Researcher: Which two chains are we looking at? Start with the target, malonate decarboxylase holo-[acyl-carrier-protein] synthase from Burkholderia, possibly a single domain of it.

Modeller: Target sequence: LPALADVLAVAPDAWRATLRELDALGVRCGVRGRVFGSLAWQALTGERYLSASSDLDIVFPLPAAASLAALLDGLATLDARAPMRIDGELLRDDGAGVNWRELHARLPEVAVKTAIAVELMSADAFTGGAR

Researcher: And the binder?

Modeller: It is a nanobody, numbered sequentially along the chain shown rather than by an antibody scheme. Starting design: QVQLVETGGGLVQAGGSLRLSCAASGRTISTYTMAWFRQAPGTEREFVALIGSSGSTEYADSVKGRFVISRDNDKNMAYLQMNSLKSEDTAIYYCGASLDVLRALDQTPEGYDYWGQGTQVTVSS

Predicted structure:
């Protein structure tokens, strides 16, 4: 998956500030975001895949426990002012992922996506391996 | 634009408690980082506490264990519960709001976009 910094040249001009801020946020939190979906295809092929309604599809490695709140808070702030919806997941080392909005909202249970299933568990159970 | 108004300051004896309130208007503060800073005469404005939109908190070392920051997004409010007050806590307390989490986490006044007028807290011995 392309890094956020590597897709700047092919992203819409209006998206570039948000992409830079997302990369800076990740770096401050000790992780590097990666892009998937239409923007990733556009970066890899040079062909146009983004439409007017496209989301920004990103994934961040689950950061250390001390940095998680900063990452989530930063995502919320950027999403509120971004020119697109930020559709982001936090990914554990075992490949399990949760949408950032569920963790930010402090829902009692979050939908954990694995290679084979979607499971409900507490946010604490999901993040218990974050270091 | 966001307007911030602090209330709850006053005179209190050492060892006592006060609760400060910060009322926001103009916009919801639900995605803002909220903070309290304080300033004694002849000093620069110093960081006291912050609370992120997810509810996470950070405190200056000098107030850890004594002060508790909180927020109520439905009421568009932030609060600072100050316990075990000491004479060195005497200052004007300012509420700040930030749209930039990275700068807010530096815990300096430059990271905050909106400020209230301040409320005086005086701790007598």
């Amino acid at each position: 998956l392309p890094a956020l910094a590597d897709v700047l040249a092919v992203a819409p001009d209006a998206w570039r500030a948000t992409l830079r801020e997302l990369d800076a946020l990740g770096v401050r939190c000790g992780v590097r975001g990666r892009v998937f979906g239409s923007l990733a295809w556009q970066a890899l092929t040079g062909e146009r895949y983004l439409s007017a309604s496209s989301d920004l599809d990103i994934v961040f490695p689950l950061p250390a426990a001390a940095s998680l709140a900063a990452l989530l808070d930063g995502l919320a702030t950027l999403d509120a002012r971004a020119p697109m919806r930020i559709d982001g997941e936090l990914l554990r080392d075992d490949g399990a992922g949760v949408n950032w909005r569920e963790l930010h909202a402090r829902l009692p249970e979050v939908a954990v996506k694995t290679a084979i299933a979607v499971e409900l568990m507490s946010a604490d159970a999901f993040t218990g391996g974050a270091r | 634009q966001v307007q911030l108004v602090e209330t709850g300051g006053g005179l209190v004896q050492a060892g006592g408690s006060l609760r400060l309130s910060c009322a926001a208007s103009g916009r919801t503060i639900s995605t803002y980082t909220m903070a309290w800073f304080r300033q004694a005469p002849g000093t620069e404005r110093e960081f006291v506490a912050l609370i992120g939109s997810s509810g996470s908190t950070e405190y200056a070392d000098s107030v850890k264990g004594r002060f508790v920051i909180s927020r109520d997004n439905d009421k568009n409010m932030a609060y600072l519960q100050m316990n075990s007050l000491k004479s060195e806590d005497t200052a004007i307390y300012y509420c700040g709001a930030s749209l930039d989490v990275l700068r807010a986490l530096d815990q300096t006044p430059e990271g905050y976009d909106y400020w209230g007028q301040g409320t005086q807290v005086t701790v007598s011995s």

Researcher: Where does it sit, and how do we know?

Modeller: The structures and outcomes are all computed, not measured: each edit is judged by how well a structure prediction model rates the interface it produces. In the model, the binder covers a largely helical patch of the target, including A24, L25, R28, A70, D73, G74, T77 and R81, plus H104 and loop residue R106. Binder CDR2 serines S53, S54 and S56 hydrogen-bond around target D73. In CDR3, L102 packs against L25 and R28, V101 against D73 and G74, and L105 against A70, while D106 forms a salt bridge with R28. In CDR1, the backbone of T31 hydrogen-bonds to T77. This design is the first baseline.

Researcher: The first step is V101R, in CDR3. What happens when that small residue becomes a long, charged one?

Modeller: Predicted binding is greatly reduced, so the baseline stays. V101 packs on target D73 and G74; with R101 the model finds no reliable placement for the binder. Arginine's charge could suit D73, but its bulk probably doesn't fit where valine sat.

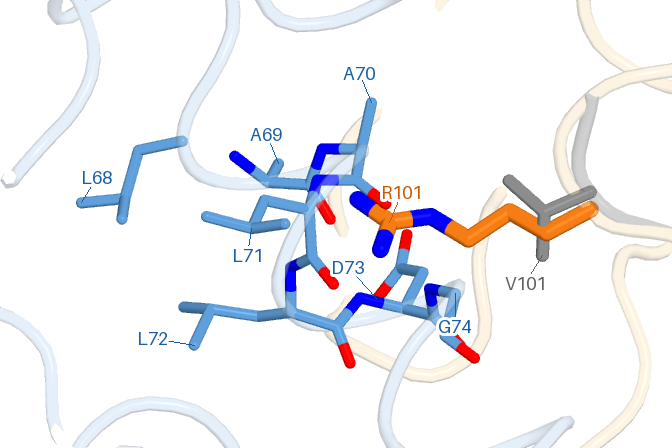
Close-up of V101R laid onto the earlier pose, with the old side chain gray, the new one orange and target residues including A70, D73 and G74 blue. Dashes in these pictures mark polar contacts in a single prediction; the text counts only contacts that most of the models share.

Researcher: Next is L105F, also in CDR3, where the leucine rests on target A70. Does an aromatic ring serve there?

Modeller: It is strongly disfavored by the calculation, and L105 is kept. The leucine's packing on A70 gives way to an uncertain pose. Phenylalanine stays hydrophobic but is larger and brings no polar group to nearby D73, which may be why it gains nothing.

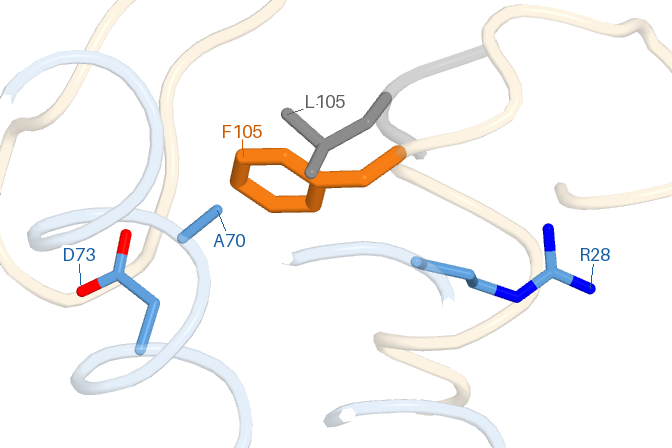
Close-up of L105F with target residues R28, A70 and D73.

Researcher: L102I keeps the residue hydrophobic and the same size. How does it do against L25 and R28?

Modeller: Computed binding goes down sharply, and the edit is dropped. L102 packs on both target residues, whereas I102 leaves the model without a trustworthy interface. Since size and polarity barely change, the branched shape of isoleucine may be what fits poorly.

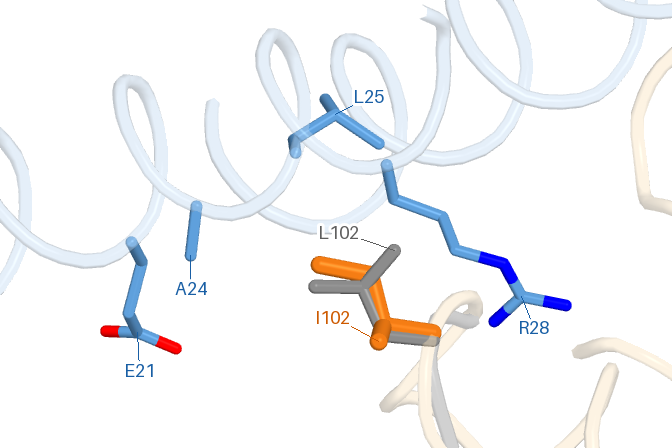
Close-up of L102I laid onto the earlier pose, with target residues A24, L25 and R28.

Researcher: Over to CDR2. S53 hydrogen-bonds to target D73 and H104. What does S53V do?

Modeller: The edited design is far inferior by the score, so S53 remains. Valine's side chain cannot hydrogen-bond, and losing serine's links to D73 and H104 is a likely reason that the predicted pose becomes unreliable.

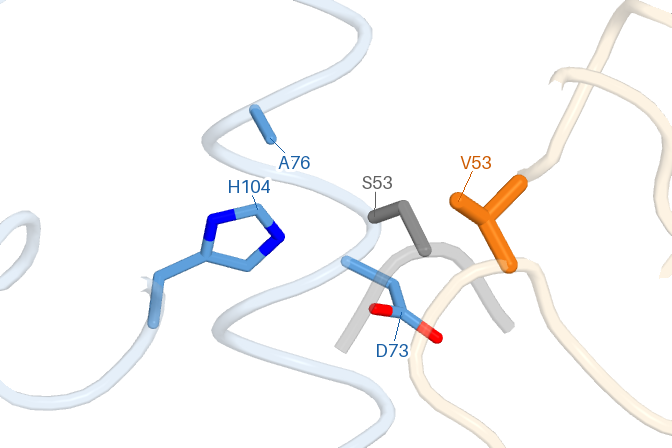
Close-up of S53V with target residues D73, A76 and H104.

Researcher: One position earlier, G52 has only slight contact with D73. What about G52F?

Modeller: Predicted affinity is much lower, and the baseline is unchanged. Glycine has no side chain, so phenylalanine puts a large ring where there was almost nothing. Crowding against the target is a plausible cause, though no dependable pose remains to show it.

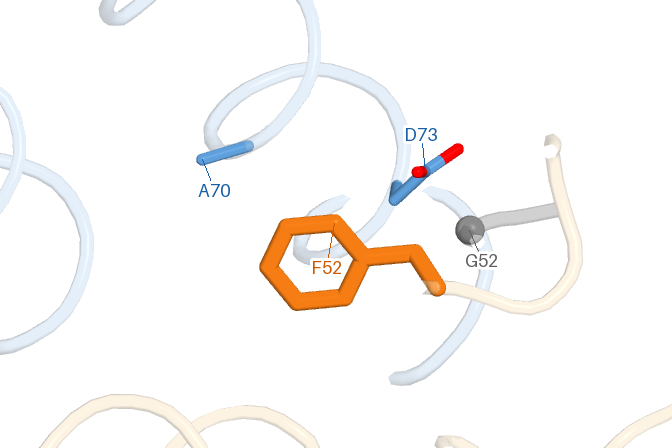
Close-up of G52F with target residues A70 and D73.

Researcher: S54 is busier: its side chain hydrogen-bonds to D73 and packs on H104, and its backbone bonds to D73 and R106. What does S54G leave?

Modeller: Too little, by the calculation: predicted binding is heavily reduced, and S54 stays. Glycine could in principle keep the backbone bonds, but it lacks the hydroxyl that reaches D73. That loss probably contributes to the model's failure to place the binder with confidence.

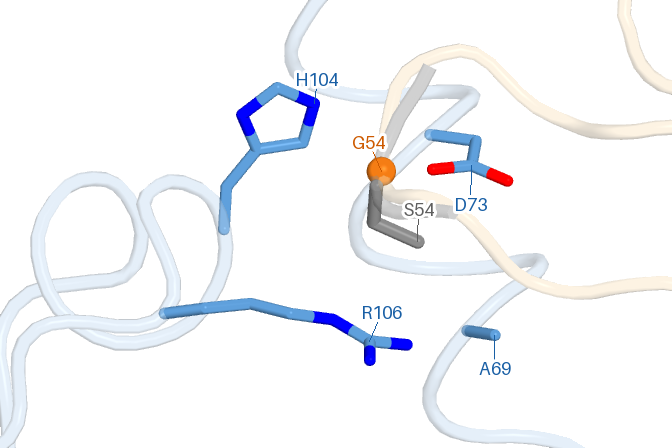
Close-up of S54G laid onto the earlier pose, with target residues D73, H104 and R106.

Researcher: Back at 105, L105N swaps the hydrophobic side chain for a shorter polar one. Does that work beside A70?

Modeller: The calculation disfavors it by a wide margin, and leucine is retained. L105 offers A70 a greasy surface; asparagine offers much less, and its polar group doesn't appear to compensate. The contacts with A70 are no longer predicted reliably.

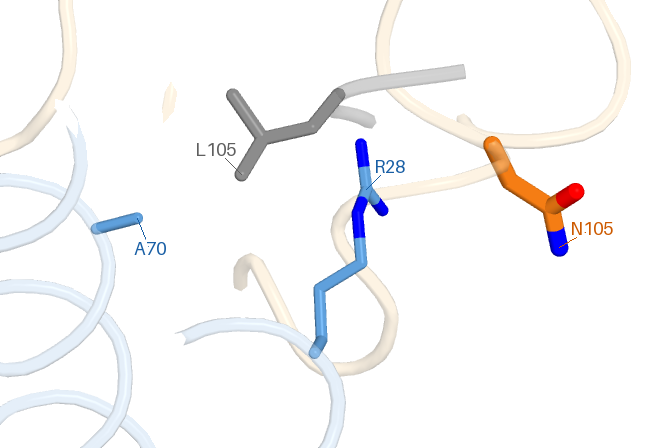
Close-up of L105N laid onto the earlier pose, with target residues R28 and A70.

Researcher: L99 touches the target through its backbone, which hydrogen-bonds to R81. Is L99S then a mild edit?

Modeller: Not according to the prediction: computed binding falls steeply, and the edit is not carried forward. Serine has the same backbone, so the listed contact doesn't explain the loss. All that can be said is that the modelled interface is no longer dependable with S99.

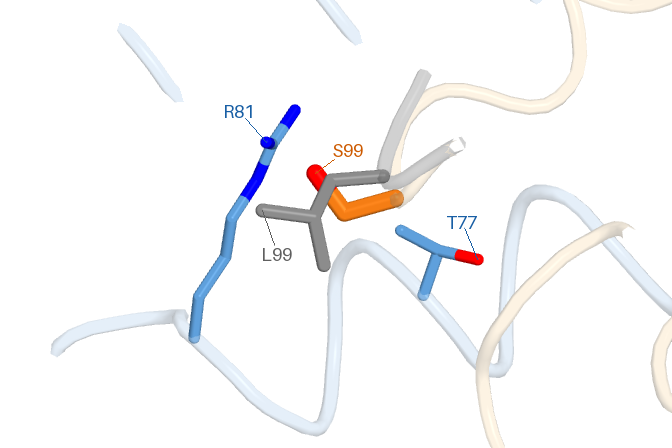
Close-up of L99S laid onto the earlier pose, with target residues T77 and R81.

Researcher: S56 hydrogen-bonds to D73 from the edge of CDR2. S56K would put a positive charge near that acid. How does it fare?

Modeller: It is far inferior by the score, and S56 is kept. Opposite charges might be expected to help, yet no confident interface forms, and the contacts don't say why. What is clear is that a short side chain bonded to D73 has been exchanged for a much longer one.

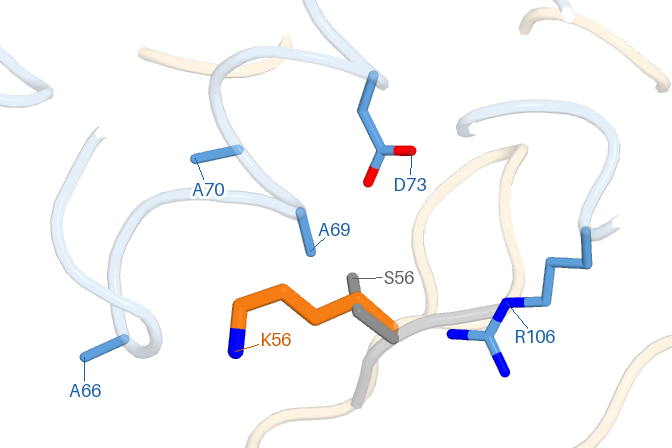
Close-up of S56K laid onto the earlier pose, with target residues A70, D73 and R106.

Researcher: S53 again, now as S53Y. Tyrosine keeps a hydroxyl, so can it replace serine near D73 and H104?

Modeller: Predicted affinity drops a long way, leaving the baseline as it was. The hydroxyl is retained but sits on a much bulkier side chain, and the model loses its grip on the pose. Size is the likely problem here.

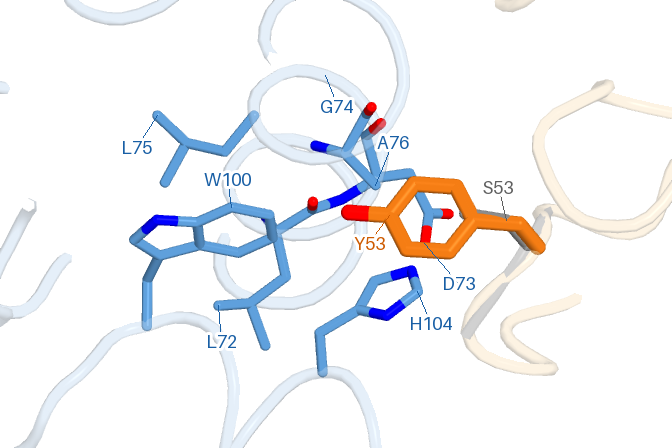
Close-up of S53Y laid onto the earlier pose, with target residues D73, G74 and H104.

Researcher: L102D places an acid close to target R28. Does charge make up for the lost leucine?

Modeller: No, predicted binding is much reduced, and L102 stays. Leucine packs on L25 as well as R28, and aspartate is a poor match for a hydrophobic neighbor. Any attraction to R28 isn't enough to give a reliable predicted interface.

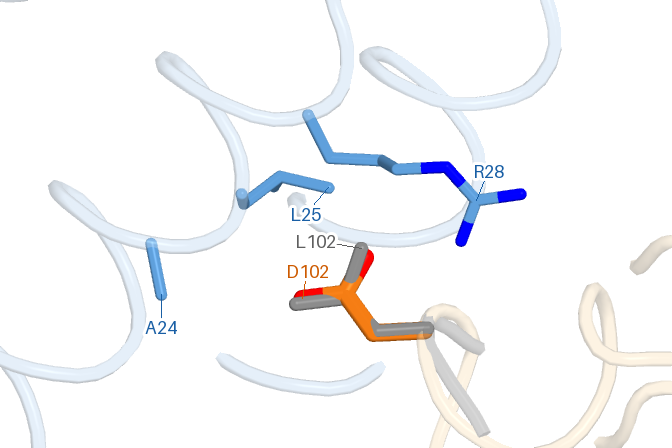
Close-up of L102D laid onto the earlier pose, with target residues A24, L25 and R28.

Researcher: And S53H, which is polar but larger than serine?

Modeller: The calculation strongly disfavors this one too, so serine holds its place. Histidine can hydrogen-bond, but the bonds to D73 and H104 are not confidently recovered. As with tyrosine, the added bulk is a reasonable suspect.

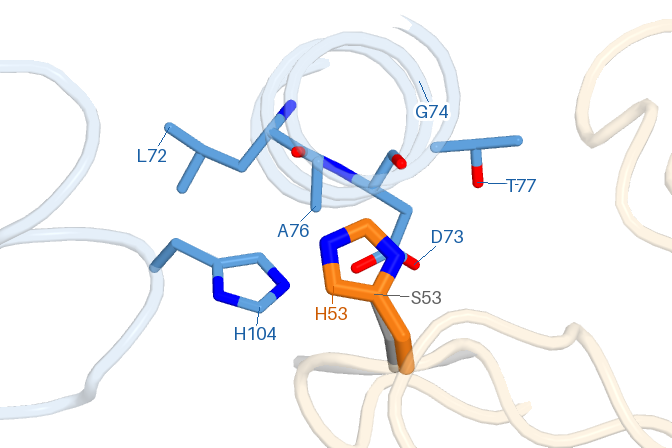
Close-up of S53H laid onto the earlier pose, with target residues D73, T77 and H104.

Researcher: L105Y returns to the position over A70 with a ring that carries a hydroxyl. What does the model give?

Modeller: Predicted binding is improved, and L105Y becomes the new baseline. Y105 still packs on A70 and adds a hydrogen bond to D73, while L99 now packs on T77. The pairing of an aromatic surface with a polar group probably suits this spot, where phenylalanine has only the ring and asparagine only the polarity.

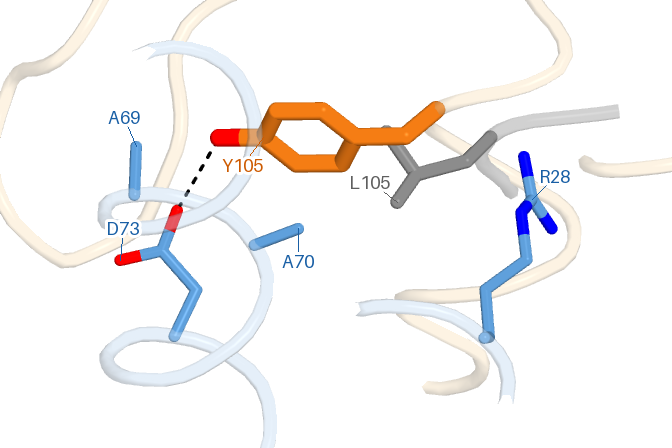
Close-up of L105Y with target residues A69, A70 and D73.

Researcher: On that baseline, the next edit is R103H. R103 has no steady contact with the target, so does anything change?

Modeller: Computed binding goes up, and R103H joins L105Y in the baseline. H103 doesn't make a steady contact either; the differences lie elsewhere. The S53 backbone gains a hydrogen bond to D73, and V101 shifts from A70 and D73 toward T77 and L78 while keeping G74. Why histidine would bring this about isn't evident from the contacts.

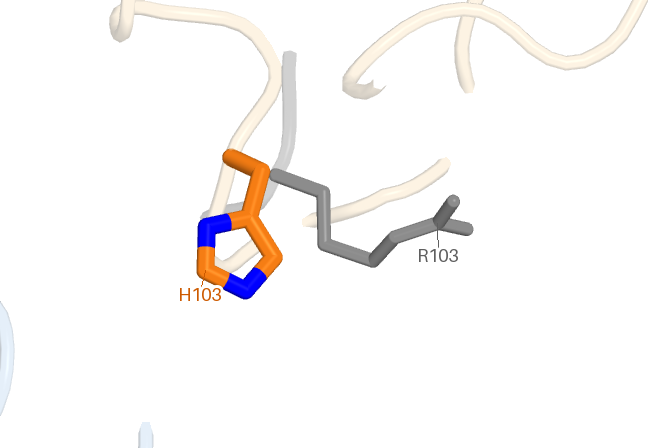
Close-up of R103H, with no target residue close enough to be drawn.

Researcher: V101 now packs on G74, T77 and L78. What does V101K do in that setting?

Modeller: Predicted affinity is far lower, and the edit is discarded. Lysine is long and charged, a likely mismatch for a spot where valine lies against L78 and its neighbors. The pose can't be trusted once it is in place.

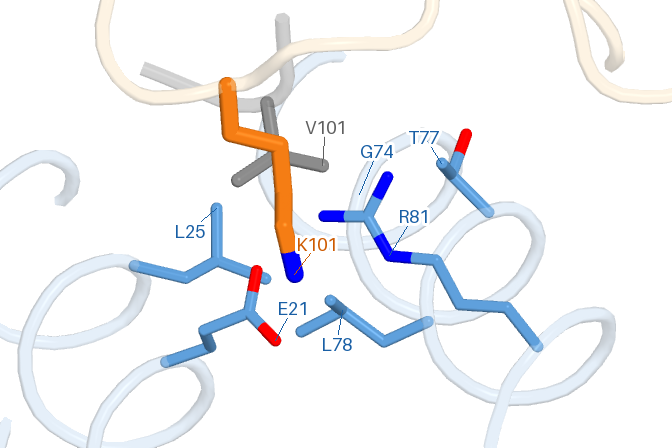
Close-up of V101K laid onto the earlier pose, with target residues G74, T77 and L78.

Researcher: G52P brings a smaller side chain than phenylalanine, but a rigid one. Is it accepted near D73?

Modeller: It is inferior by a large margin, and G52 stays. Proline restricts the backbone where glycine leaves it flexible, which may disturb the loop holding S53 and S54. No reliable interface is predicted.

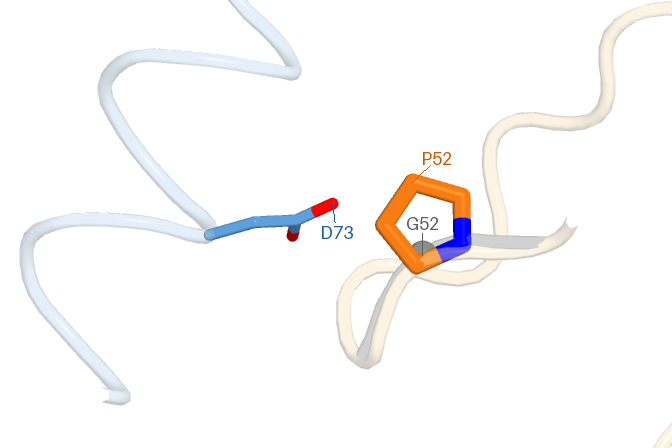
Close-up of G52P laid onto the earlier pose, with target residue D73.

Researcher: That leaves G52N, polar and modest in size. Does it do better beside D73?

Modeller: No, computed binding again drops heavily, and the baseline stands. Asparagine could hydrogen-bond, but no such bond is confidently predicted. Even a moderate side chain seems to be more than this position accepts.

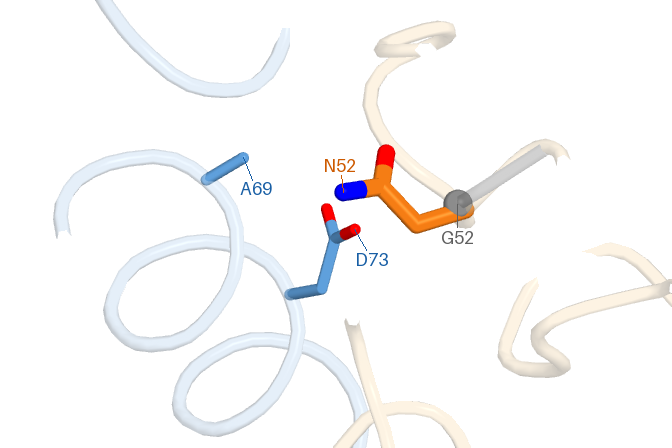
Close-up of G52N laid onto the earlier pose, with target residues A69 and D73.

Researcher: Which design is best overall, then?

Modeller: The one carrying L105Y and R103H, whose predicted binding is far better than the starting design's, with moderate confidence in the interface. Whether it really binds is unknown. Final design: QVQLVETGGGLVQAGGSLRLSCAASGRTISTYTMAWFRQAPGTEREFVALIGSSGSTEYADSVKGRFVISRDNDKNMAYLQMNSLKSEDTAIYYCGASLDVLHAYDQTPEGYDYWGQGTQVTVSS

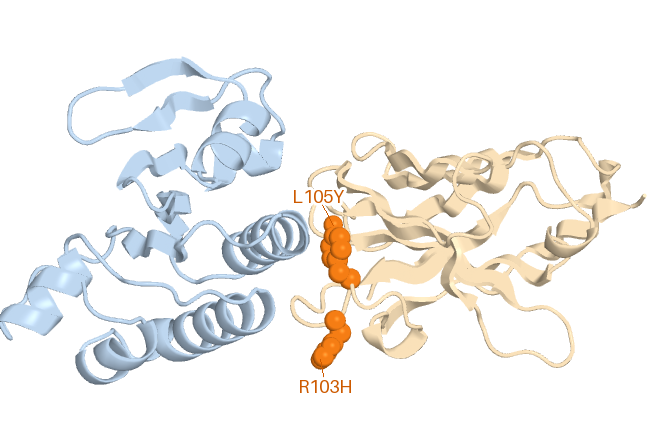
The whole final complex, with the target pale blue, the binder pale orange and the side chains that differ from the start as orange spheres.

Researcher: What does this target want from a binder?

Modeller: The predictions favor a CDR2 that stays small and polar around target D73 and H104. S53 and S54 are best left as serine: valine, tyrosine and histidine all fail at 53, and glycine fails at 54. S56 is also better than lysine, the only alternative tried there. G52 should remain glycine, since phenylalanine, proline and asparagine are all strongly disfavored.

In CDR3, position 105 favors tyrosine, which packs on A69, A70 and D73 and hydrogen-bonds to D73; leucine is weaker by prediction, and phenylalanine and asparagine are far worse than leucine. Position 101 wants a small hydrophobic residue against G74, T77 and L78, and long positive side chains are to be avoided. Leucine is preferred at 102, near A24 and R28, over both isoleucine and aspartate. Leucine also beats serine at 99, where it packs on T77 in the final model. Histidine at 103 helps by prediction, without a clear reason.

D106, which keeps its salt bridge with R28, and T31, whose backbone bonds to T77, were never varied, so their importance is inferred from contacts alone.